Tuning an antibody against a Methanomicrobiales toxin-antitoxin protein

A lone tryptophan sits on a strand of the target, a cytotoxic translational repressor from a Methanomicrobiales toxin-antitoxin system. Neighbouring helices, strands and loops complete the site, and the binder is an antibody Fv. Every structure and binding change here comes from a computer model's assessment of predicted interfaces, not from measurement.

Target: MPYTVIWTEKALKNLKKLPRETAARIVAAVERTRANPLDHLHPLRGSPYFKLRVGNYRVILDLRKKAMIVYVIKVGKRENVYDRI

Starting antibody: VH: QVQLVQSGAEVKKPGASVKVSCKASGYTFDSSYLHWVRQAPGQGLEWMGTILPLFGLANYAQKFQGRVSMTRDTSTSTVYMELSSLRYEDTAVYYCARNGNSSDKEEKRGALLTLDYWGQGTLVTVSS VL: QSVLTQPASVSGSPGQSITISCTGTSSDVGRFDVLSWYQQHPGKAPKLMIYEVNKRASGVSSRFSGSKSGNTASLTISGLQAEDEADYYCFSLAINNLYVFGGGTKLTVL

Predicted structure:
Amino acid sequence: MPYTVIWTEKALKNLKKLPRETAARIVAAVERTRANPLDHLHPLRGSPYFKLRVGNYRVILDLRKKAMIVYVIKVGKRENVYDRI
Amino acid sequence: QVQLVQSGAEVKKPGASVKVSCKASGYTFDSSYLHWVRQAPGQGLEWMGTILPLFGLANYAQKFQGRVSMTRDTSTSTVYMELSSLRYEDTAVYYCARNGNSSDKEEKRGALLTLDYWGQGTLVTVSS
Amino acid sequence: QSVLTQPASVSGSPGQSITISCTGTSSDVGRFDVLSWYQQHPGKAPKLMIYEVNKRASGVSSRFSGSKSGNTASLTISGLQAEDEADYYCFSLAINNLYVFGGGTKLTVL
Repeated sequence: MPYTVIWTEKALKNLKKLPRETAARIVAAVERTRANPLDHLHPLRGSPYFKLRVGNYRVILDLRKKAMIVYVIKVGKRENVYDRI
Repeated sequence: QVQLVQSGAEVKKPGASVKVSCKASGYTFDSSYLHWVRQAPGQGLEWMGTILPLFGLANYAQKFQGRVSMTRDTSTSTVYMELSSLRYEDTAVYYCARNGNSSDKEEKRGALLTLDYWGQGTLVTVSS
Repeated sequence: QSVLTQPASVSGSPGQSITISCTGTSSDVGRFDVLSWYQQHPGKAPKLMIYEVNKRASGVSSRFSGSKSGNTASLTISGLQAEDEADYYCFSLAINNLYVFGGGTKLTVL
């Protein structure tokens, strides 16, 4: 029943720029959404994507309900993560 | 020129363990999932598990849970699959395969389950 | 229950079109968004042919196409050639985050 989480190449590049502890916290937060993604993820206005809040960071996700997949698209600070979405 | 080069054939006794390596080159090792797939003689393909090297995060097929371990060494761009408590039915060719990415497409989504490059295979024979 | 069913074998003559099916159970409905097809010649590693149901891998002939309807995905090979004789596997997600291969189909070119 849990969703499969797939990290895109872009999202992985975003994580590699972050301090180790911050990246680990973000990964753990995403993993916790797998059982019930809609309980944790909020729709992003004006797009098909969802967001997850982790402190000052936001994770942008594409939720594929039919396939039960959560694609992690982008990770960044809340003040600039929405650029180019 | 993506390449996946696997370690050589192994002969093991029942109850032993085997560790197969897969050395990757020609792409960004950390950012691509790598899968292990086996094929018993005359049989079909069987998915065993996958690992994301960046974090060492692995997911295993339920059938192998508790017997399989997938690890990586980022300094050598190598993934390892270890299968323990070997049985005769574990005799198979073991493949590593790279999950392709969507680098030629929009960055917003990655291609999933596109095993685009495969290692040459490693024959593991379990025999008394 | 998370089984992808393929016919054990199919055959065709050079120049014909053939279709290989891959059918999931009703519990796998909606999982075929991320389905791929692989060709395997004897003694060789599998080769990716189709990904995401209907997209051809780089370098794969336009004679190969993929489609999906309901719980059944299909690989169609047109203009059948002797080199197409091989085993073909579908691969997809299954329930509980398990990835699964279909049982495989042996294609014989008569």

Numbering runs sequentially along each chain. Residues marked heavy or light belong to the antibody, and all others to the target. Each trial mutates the reference, meaning the best design so far.

Trial 1 is heavy Y33L + light D33Q. Heavy Tyr33 in CDR-H1 hydrogen-bonds to the Val5 backbone and rests on Ile6, while light Asp33 in CDR-L1 forms a salt bridge with Arg64. Does the antibody bind better?

Prediction: No, much worse, with no reliable pose. Leucine lacks the hydroxyl and glutamine the charge, so either loss could be responsible.

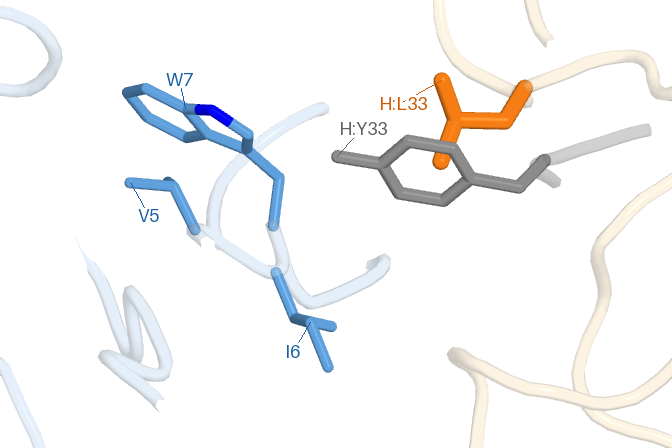
Heavy Y33L beside Val5, Ile6 and Trp7, with the old side chain gray, the new one orange and target residues blue. Dashes in these pictures mark polar contacts in a single prediction; the description keeps to bonds found in a majority of the models.

Trial 2 is heavy Y33L + light V34I, again replacing the tyrosine on the Val5 strand. Light Val34 only grazes Tyr71. Is this an improvement or a regression?

Prediction: A large regression, and the model cannot place the antibody confidently. The shared Y33L is the natural suspect, although it is never tested alone.

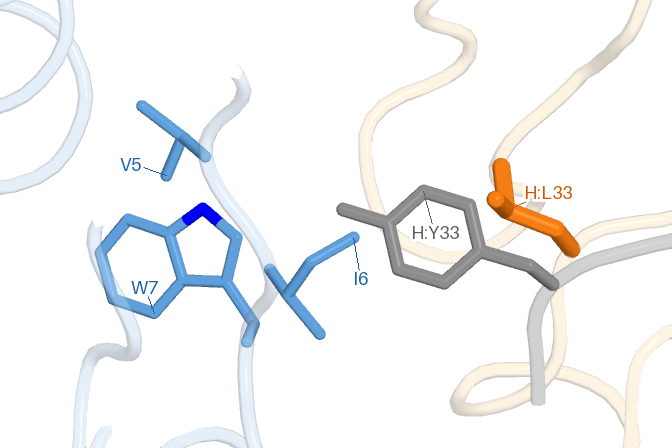
Heavy Y33L near Val5, Ile6 and Trp7.

Trial 3 is heavy D30L + R109A + L112N. Heavy Asp30 pairs with Lys16. In CDR-H3, heavy Arg109 pairs with Asp62 close to the like-charged Arg64, and heavy Leu112 lies against Ile6 and Tyr71. Is binding tighter or looser?

Prediction: Looser, with an uncertain pose. Removing charge pairs while putting a polar amide on a hydrophobic patch could all contribute.

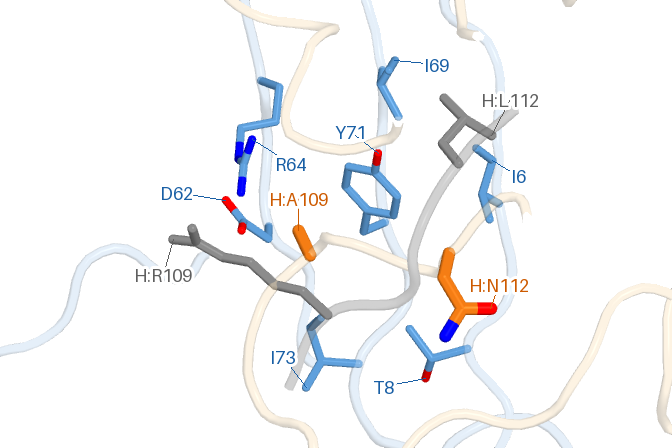
Heavy R109A + L112N with Ile6, Asp62, Arg64 and Tyr71.

Trial 4 is heavy D30E + K108R. Heavy Asp30 has its bridge to Lys16, and heavy Lys108 brushes Thr8 and Tyr49. Do these charge-preserving mutations help?

Prediction: No, binding stays about the same. Heavy Glu30 finds no lasting partner, and heavy Arg108 skims Thr8 and Ile73. The Lys16 bridge therefore seems dispensable.

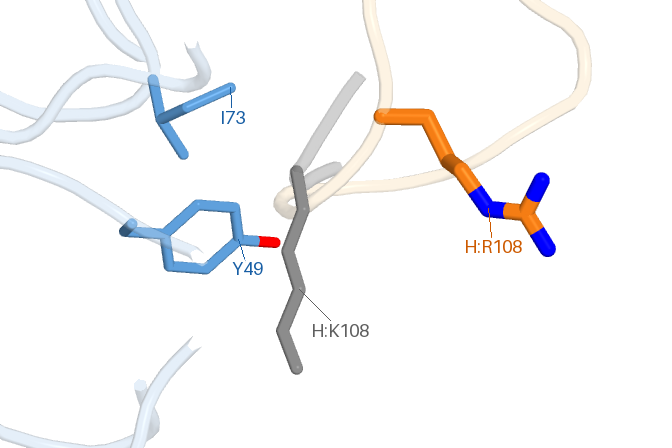
Heavy K108R near Tyr49 and Ile73.

Trial 5 is heavy L54Y + heavy S103L + light Y99V. Heavy Leu54 in CDR-H2 leans on the helix at Leu12 and Lys16, heavy Ser103 has no stable contact, and light Tyr99 lightly touches Thr4 and Ile6. Is this a step forward or back?

Prediction: A step back, without a dependable pose. Tyrosine may fit the helix less well than leucine, but the other mutations cloud the cause.

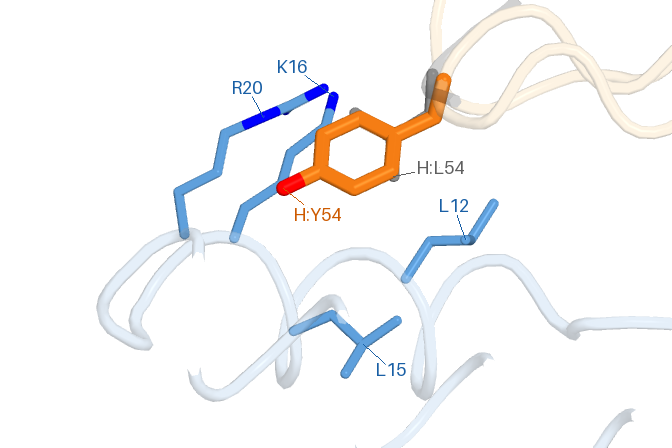
Heavy L54Y beside Leu12, Leu15 and Lys16.

Trial 6 is heavy L54R + light V34I. The old residues meet Leu12 and Lys16 and, faintly, Tyr71, respectively. Does the grip tighten or loosen?

Prediction: It loosens greatly, and no trustworthy pose emerges. Arginine would bring positive charge beside Lys16 and onto hydrophobic Leu12. However, light V34I has now appeared in two poor variants and cannot be cleared.

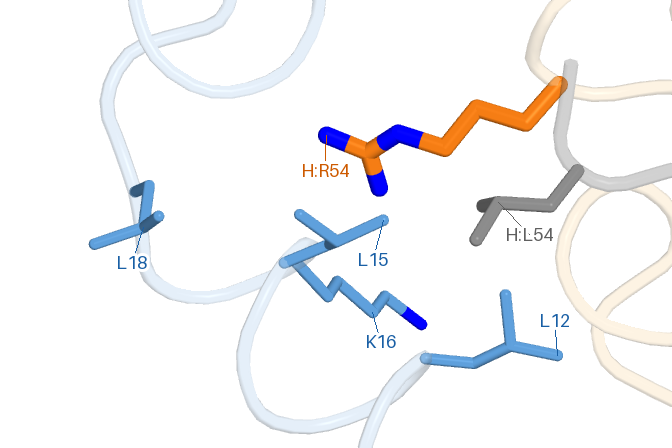
Heavy L54R beside Leu12, Leu15 and Lys16.

Trial 7 is light N96S + N97Q, in CDR-L3. Light Asn96 grazes Met1, while light Asn97 sits against Thr4 and hydrogen-bonds to it and to the Pro2 backbone. Does binding go up?

Prediction: No, it falls sharply and the pose is unresolved. The longer glutamine might misplace its amide, but there are no contacts to confirm that.

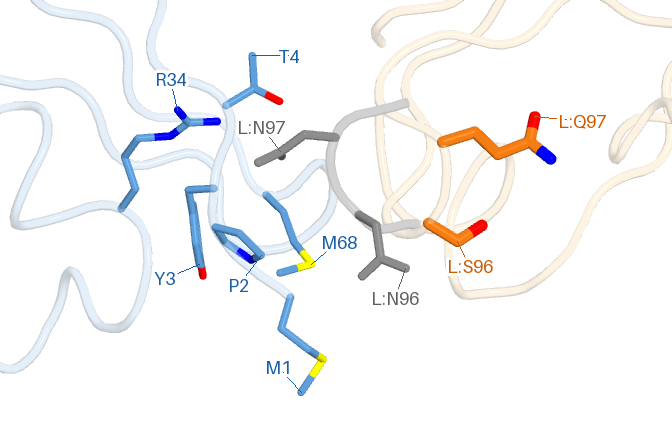
Light N96S + N97Q overlaid on the earlier pose, near Met1, Pro2 and Thr4.

Trial 8 is heavy F55R + light L93P. Heavy Phe55 covers Leu15 and Val27, and light Leu93 meets Ile69. Is this an improvement or a regression?

Prediction: A large regression, with no convincing placement. Arginine probably suits the oily helical surface poorly, and proline may distort CDR-L3.

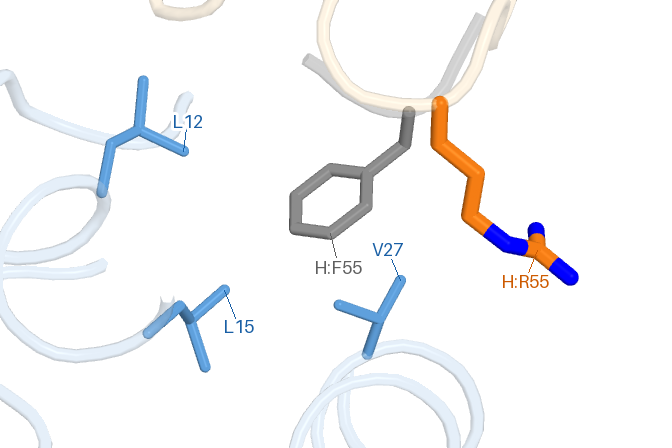
Heavy F55R overlaid on the earlier pose, with Leu12, Leu15 and Val27.

Trial 9 is heavy G110A + light N97L. Heavy Gly110 just reaches Tyr71, and light Asn97 bonds to Pro2 and Thr4. Is the variant a tighter or looser binder?

Prediction: Neither; affinity roughly matches the reference. Heavy Ala110 brushes Ile6, Trp7, Thr8 and Tyr71, while light Leu97 holds no steady contact. Lost hydrogen bonds alone thus seem unlikely to explain trial 7.

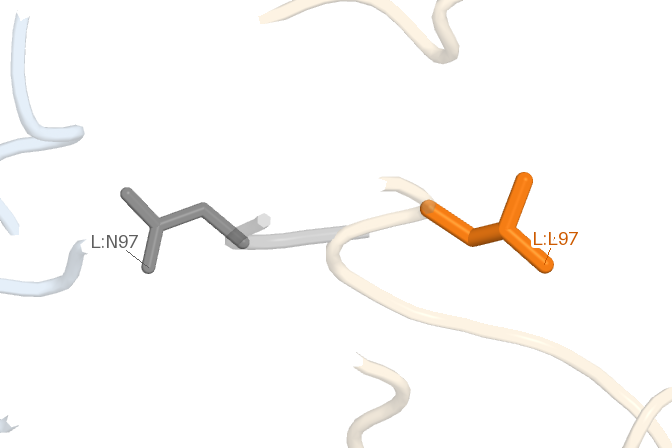
Light N97L with the old binder overlaid on the new pose and no target residue close enough to draw.

Trial 10 is heavy S102D + light G30D. Heavy Ser102 has no regular partner, and light Gly30 grazes Lys66. Do the aspartates strengthen binding?

Prediction: Yes, binding goes up, and this becomes the reference. Light Asp30 lies against Lys66 and makes a backbone hydrogen bond with Arg64, while heavy Asp102 stays unengaged. Light Leu98 settles on Thr4 as light Asn97 loses its hydrogen bonds. An acid plausibly suits this basic loop, though neither mutation is isolated.

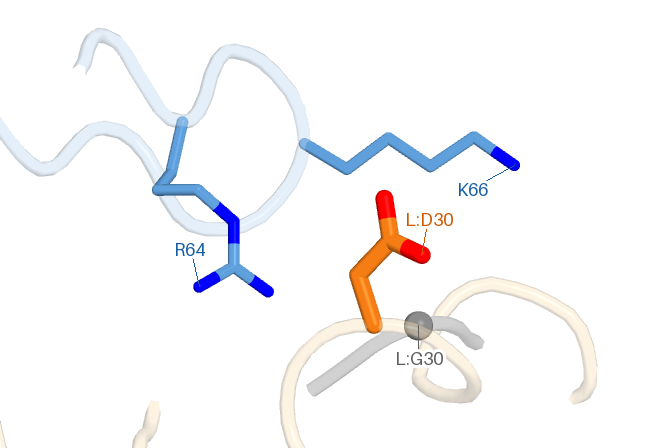
Light G30D near Arg64 and Lys66, with the old binder overlaid on the new pose.

Trial 11 is heavy L52F + L54M. Heavy Leu52 nestles against Trp7 and Leu12, and heavy Leu54 against Lys16. Is this a gain or a loss?

Prediction: A large loss, leaving the pose in doubt. Both replacements are hydrophobic, so shape probably matters here as well as chemistry.

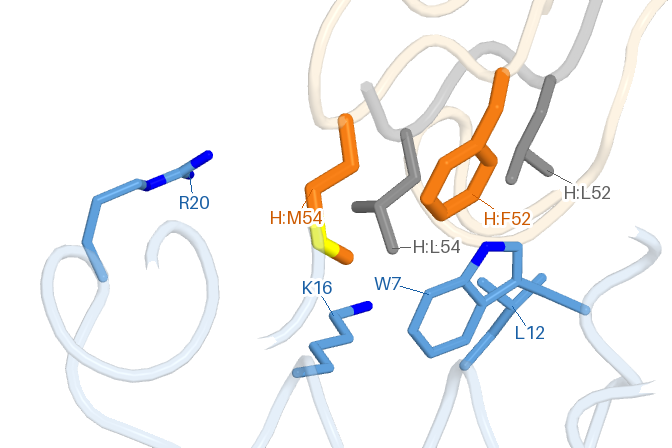
Heavy L52F + L54M with Trp7, Leu12 and Lys16.

Trial 12 is heavy N101D + light D33V. Heavy Asn101 now only skims Glu9, and light Asp33 still pairs with Arg64. Is binding tighter or looser?

Prediction: Much looser, with no reliable pose. One mutation sets an acid near Glu9 and the other removes a salt bridge, so both are electrostatically suspect.

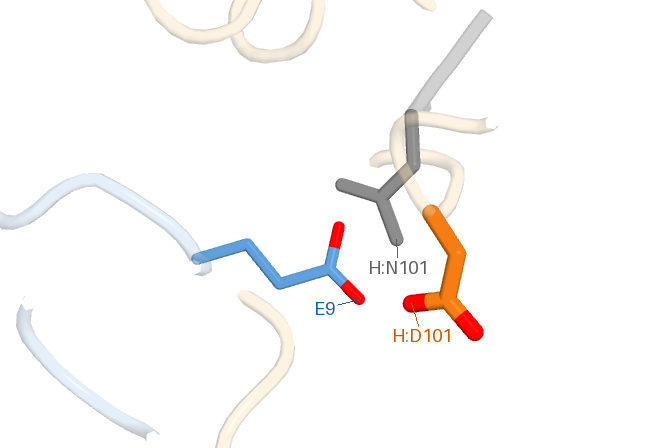
Heavy N101D near Glu9.

Trial 13 is heavy N101R + light N96A. Heavy Asn101 has its faint contact with Glu9, and light Asn96 now has no steady partner. Does the antibody bind better?

Prediction: Yes, and both mutations join the reference. Heavy Arg101 makes no lasting contact, light Ala96 brushes Met1, and heavy Arg109 gains a hydrogen bond to Tyr49. Positive charge near Glu9 may help, but the direct contacts explain little.

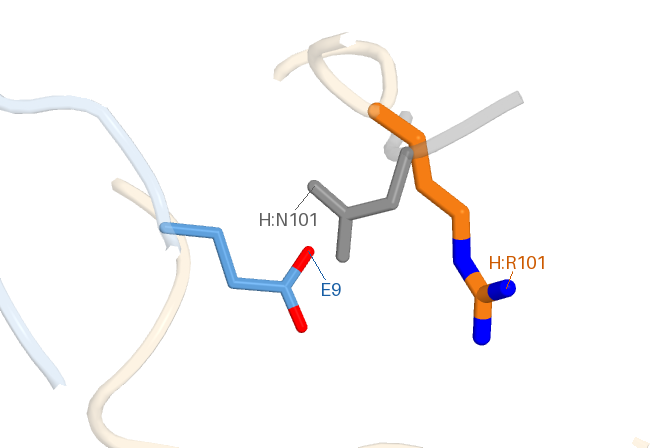
Heavy N101R near Glu9.

Trial 14 is heavy F55L + light D30R. Heavy Phe55 spans Leu15, Ala23 and Val27, and light Asp30 rests on Lys66. Is this an improvement or a regression?

Prediction: Neither; it performs on par and is not kept. Heavy Leu55 retains Leu15 and Val27, suggesting that the ring is optional. Light Arg30 has no stable partner and light Arg31 leaves Ala67, so opposing effects could be cancelling.

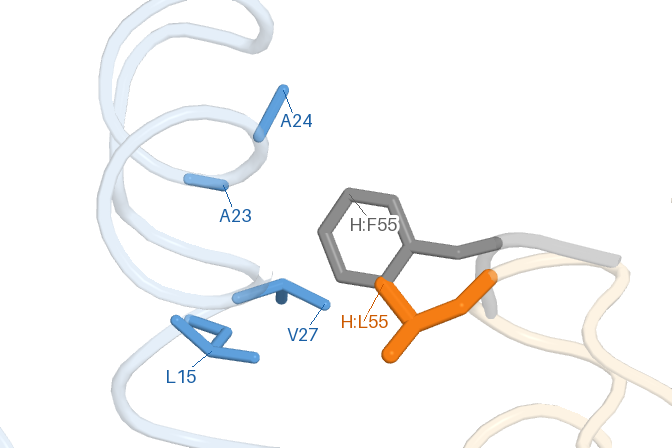
Heavy F55L with Leu15, Ala23 and Val27.

Trial 15 is heavy D102S + light I95S. Heavy Asp102 lies near the like-charged Glu9, and light Ile95 contacts Met1. Does the hold tighten or loosen?

Prediction: It loosens, and the pose shifts. Heavy Ser102 grazes Glu9, and light Ser95 lets go of Met1. Heavy Arg109 loses Tyr49, and heavy Leu112 loses Ile6 and Thr8. Any relief of repulsion is apparently outweighed, perhaps by the lost packing.

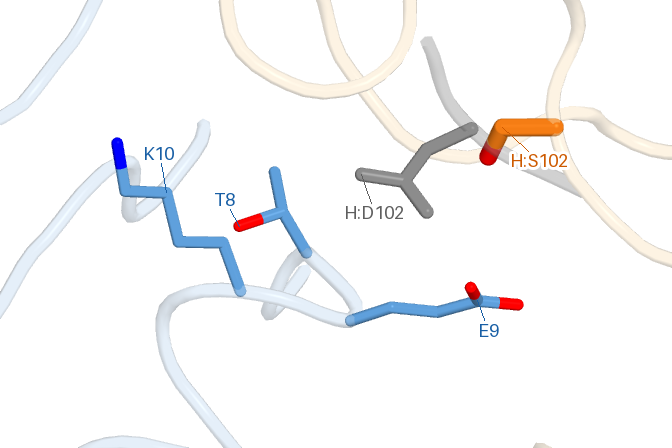
Heavy D102S near Thr8, Glu9 and Lys10.

Trial 16 is heavy S31Y + F55L + D116E. Heavy Ser31 sits against Glu9, heavy Phe55 covers Leu15, Ala23 and Val27, and heavy Asp116 has no steady contact. Does binding improve?

Prediction: Yes, greatly, making this the reference. Heavy Tyr31 stretches along Glu9, Leu12, Lys13 and Lys16, and heavy Leu55 reaches Trp7, Leu12, Leu15 and Val27. Heavy Glu116 remains unengaged. Heavy Glu107 pairs with Arg64, though near Asp62, heavy Leu113 gains Tyr71, and light Asp30 leaves Lys66. Broader coverage of the helix is a likely reason, but credit belongs to the combination.

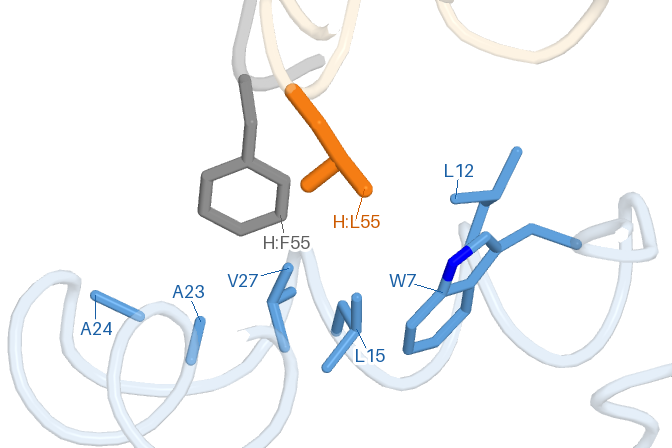
Heavy F55L with Trp7, Leu12, Leu15 and Val27.

Trial 17 is heavy G56D + R109Y. Heavy Gly56 has no regular partner. Heavy Arg109 bonds to Tyr49, pairs with Asp62 near Arg64, and leans on Tyr71. Is this a step forward or back?

Prediction: Neither; it is about level, and the reference stands. Heavy Asp56 finds no partner, while heavy Tyr109 lies against Thr8, Tyr71 and Ile73. Heavy Asp102 and light Asn97 gain hydrogen bonds to the backbones of Glu9 and Val5. Salt bridges from heavy Arg101 to Glu9 and heavy Glu107 to Arg64 disappear. The new packing and bonds may offset the lost charge pairs.

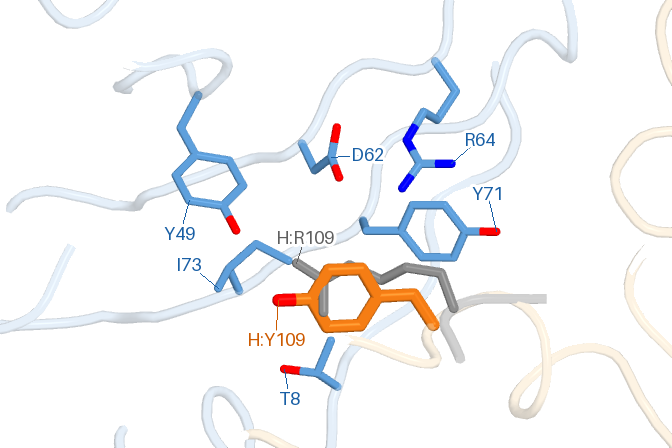
Heavy R109Y among Thr8, Tyr49, Asp62, Arg64, Tyr71 and Ile73.

The best design comes from trial 16 and carries heavy S31Y + F55L + N101R + S102D + D116E and light G30D + N96A. It is predicted to bind far better than the start, with a confidently modelled interface.

Final antibody: VH: QVQLVQSGAEVKKPGASVKVSCKASGYTFDYSYLHWVRQAPGQGLEWMGTILPLLGLANYAQKFQGRVSMTRDTSTSTVYMELSSLRYEDTAVYYCARNGRDSDKEEKRGALLTLEYWGQGTLVTVSS VL: QSVLTQPASVSGSPGQSITISCTGTSSDVDRFDVLSWYQQHPGKAPKLMIYEVNKRASGVSSRFSGSKSGNTASLTISGLQAEDEADYYCFSLAIANLYVFGGGTKLTVL

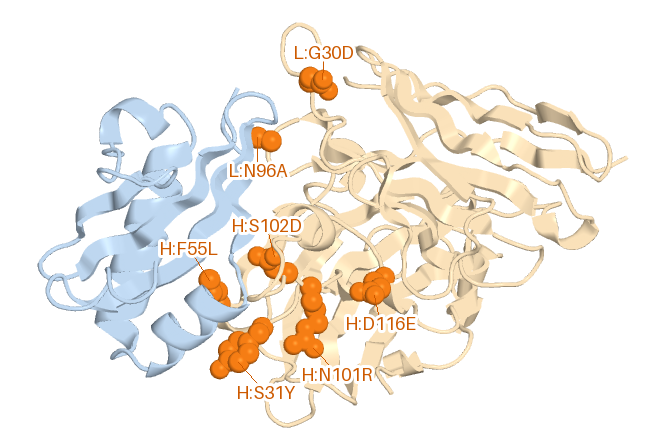
The final complex, with the target pale blue, the binder pale orange and side chains that differ from the start as orange spheres.

The predictions favor close hydrophobic coverage of Trp7 and the adjoining helices, with leucines at heavy 52, 54 and 55 and tyrosine at heavy 31. Along the strands, they favor heavy Tyr33 for packing and a backbone hydrogen bond, heavy Leu112 and Leu113 over Ile6 and Tyr71, and light Leu93 and Val34 against Ile69. Around this core, they lean toward arginine at heavy 101 opposite Glu9 and acids near Arg64. Heavy 109 accepts arginine or tyrosine, and the hydrogen bonds of light Asn97 appear optional.

The predictions argue against arginine at heavy 54 or 55, reshaping heavy 52 and 54, an acid at heavy 101, and removing heavy Tyr33 or light Asp33. Since every trial combines mutations, each of these position-by-position preferences remains an inference.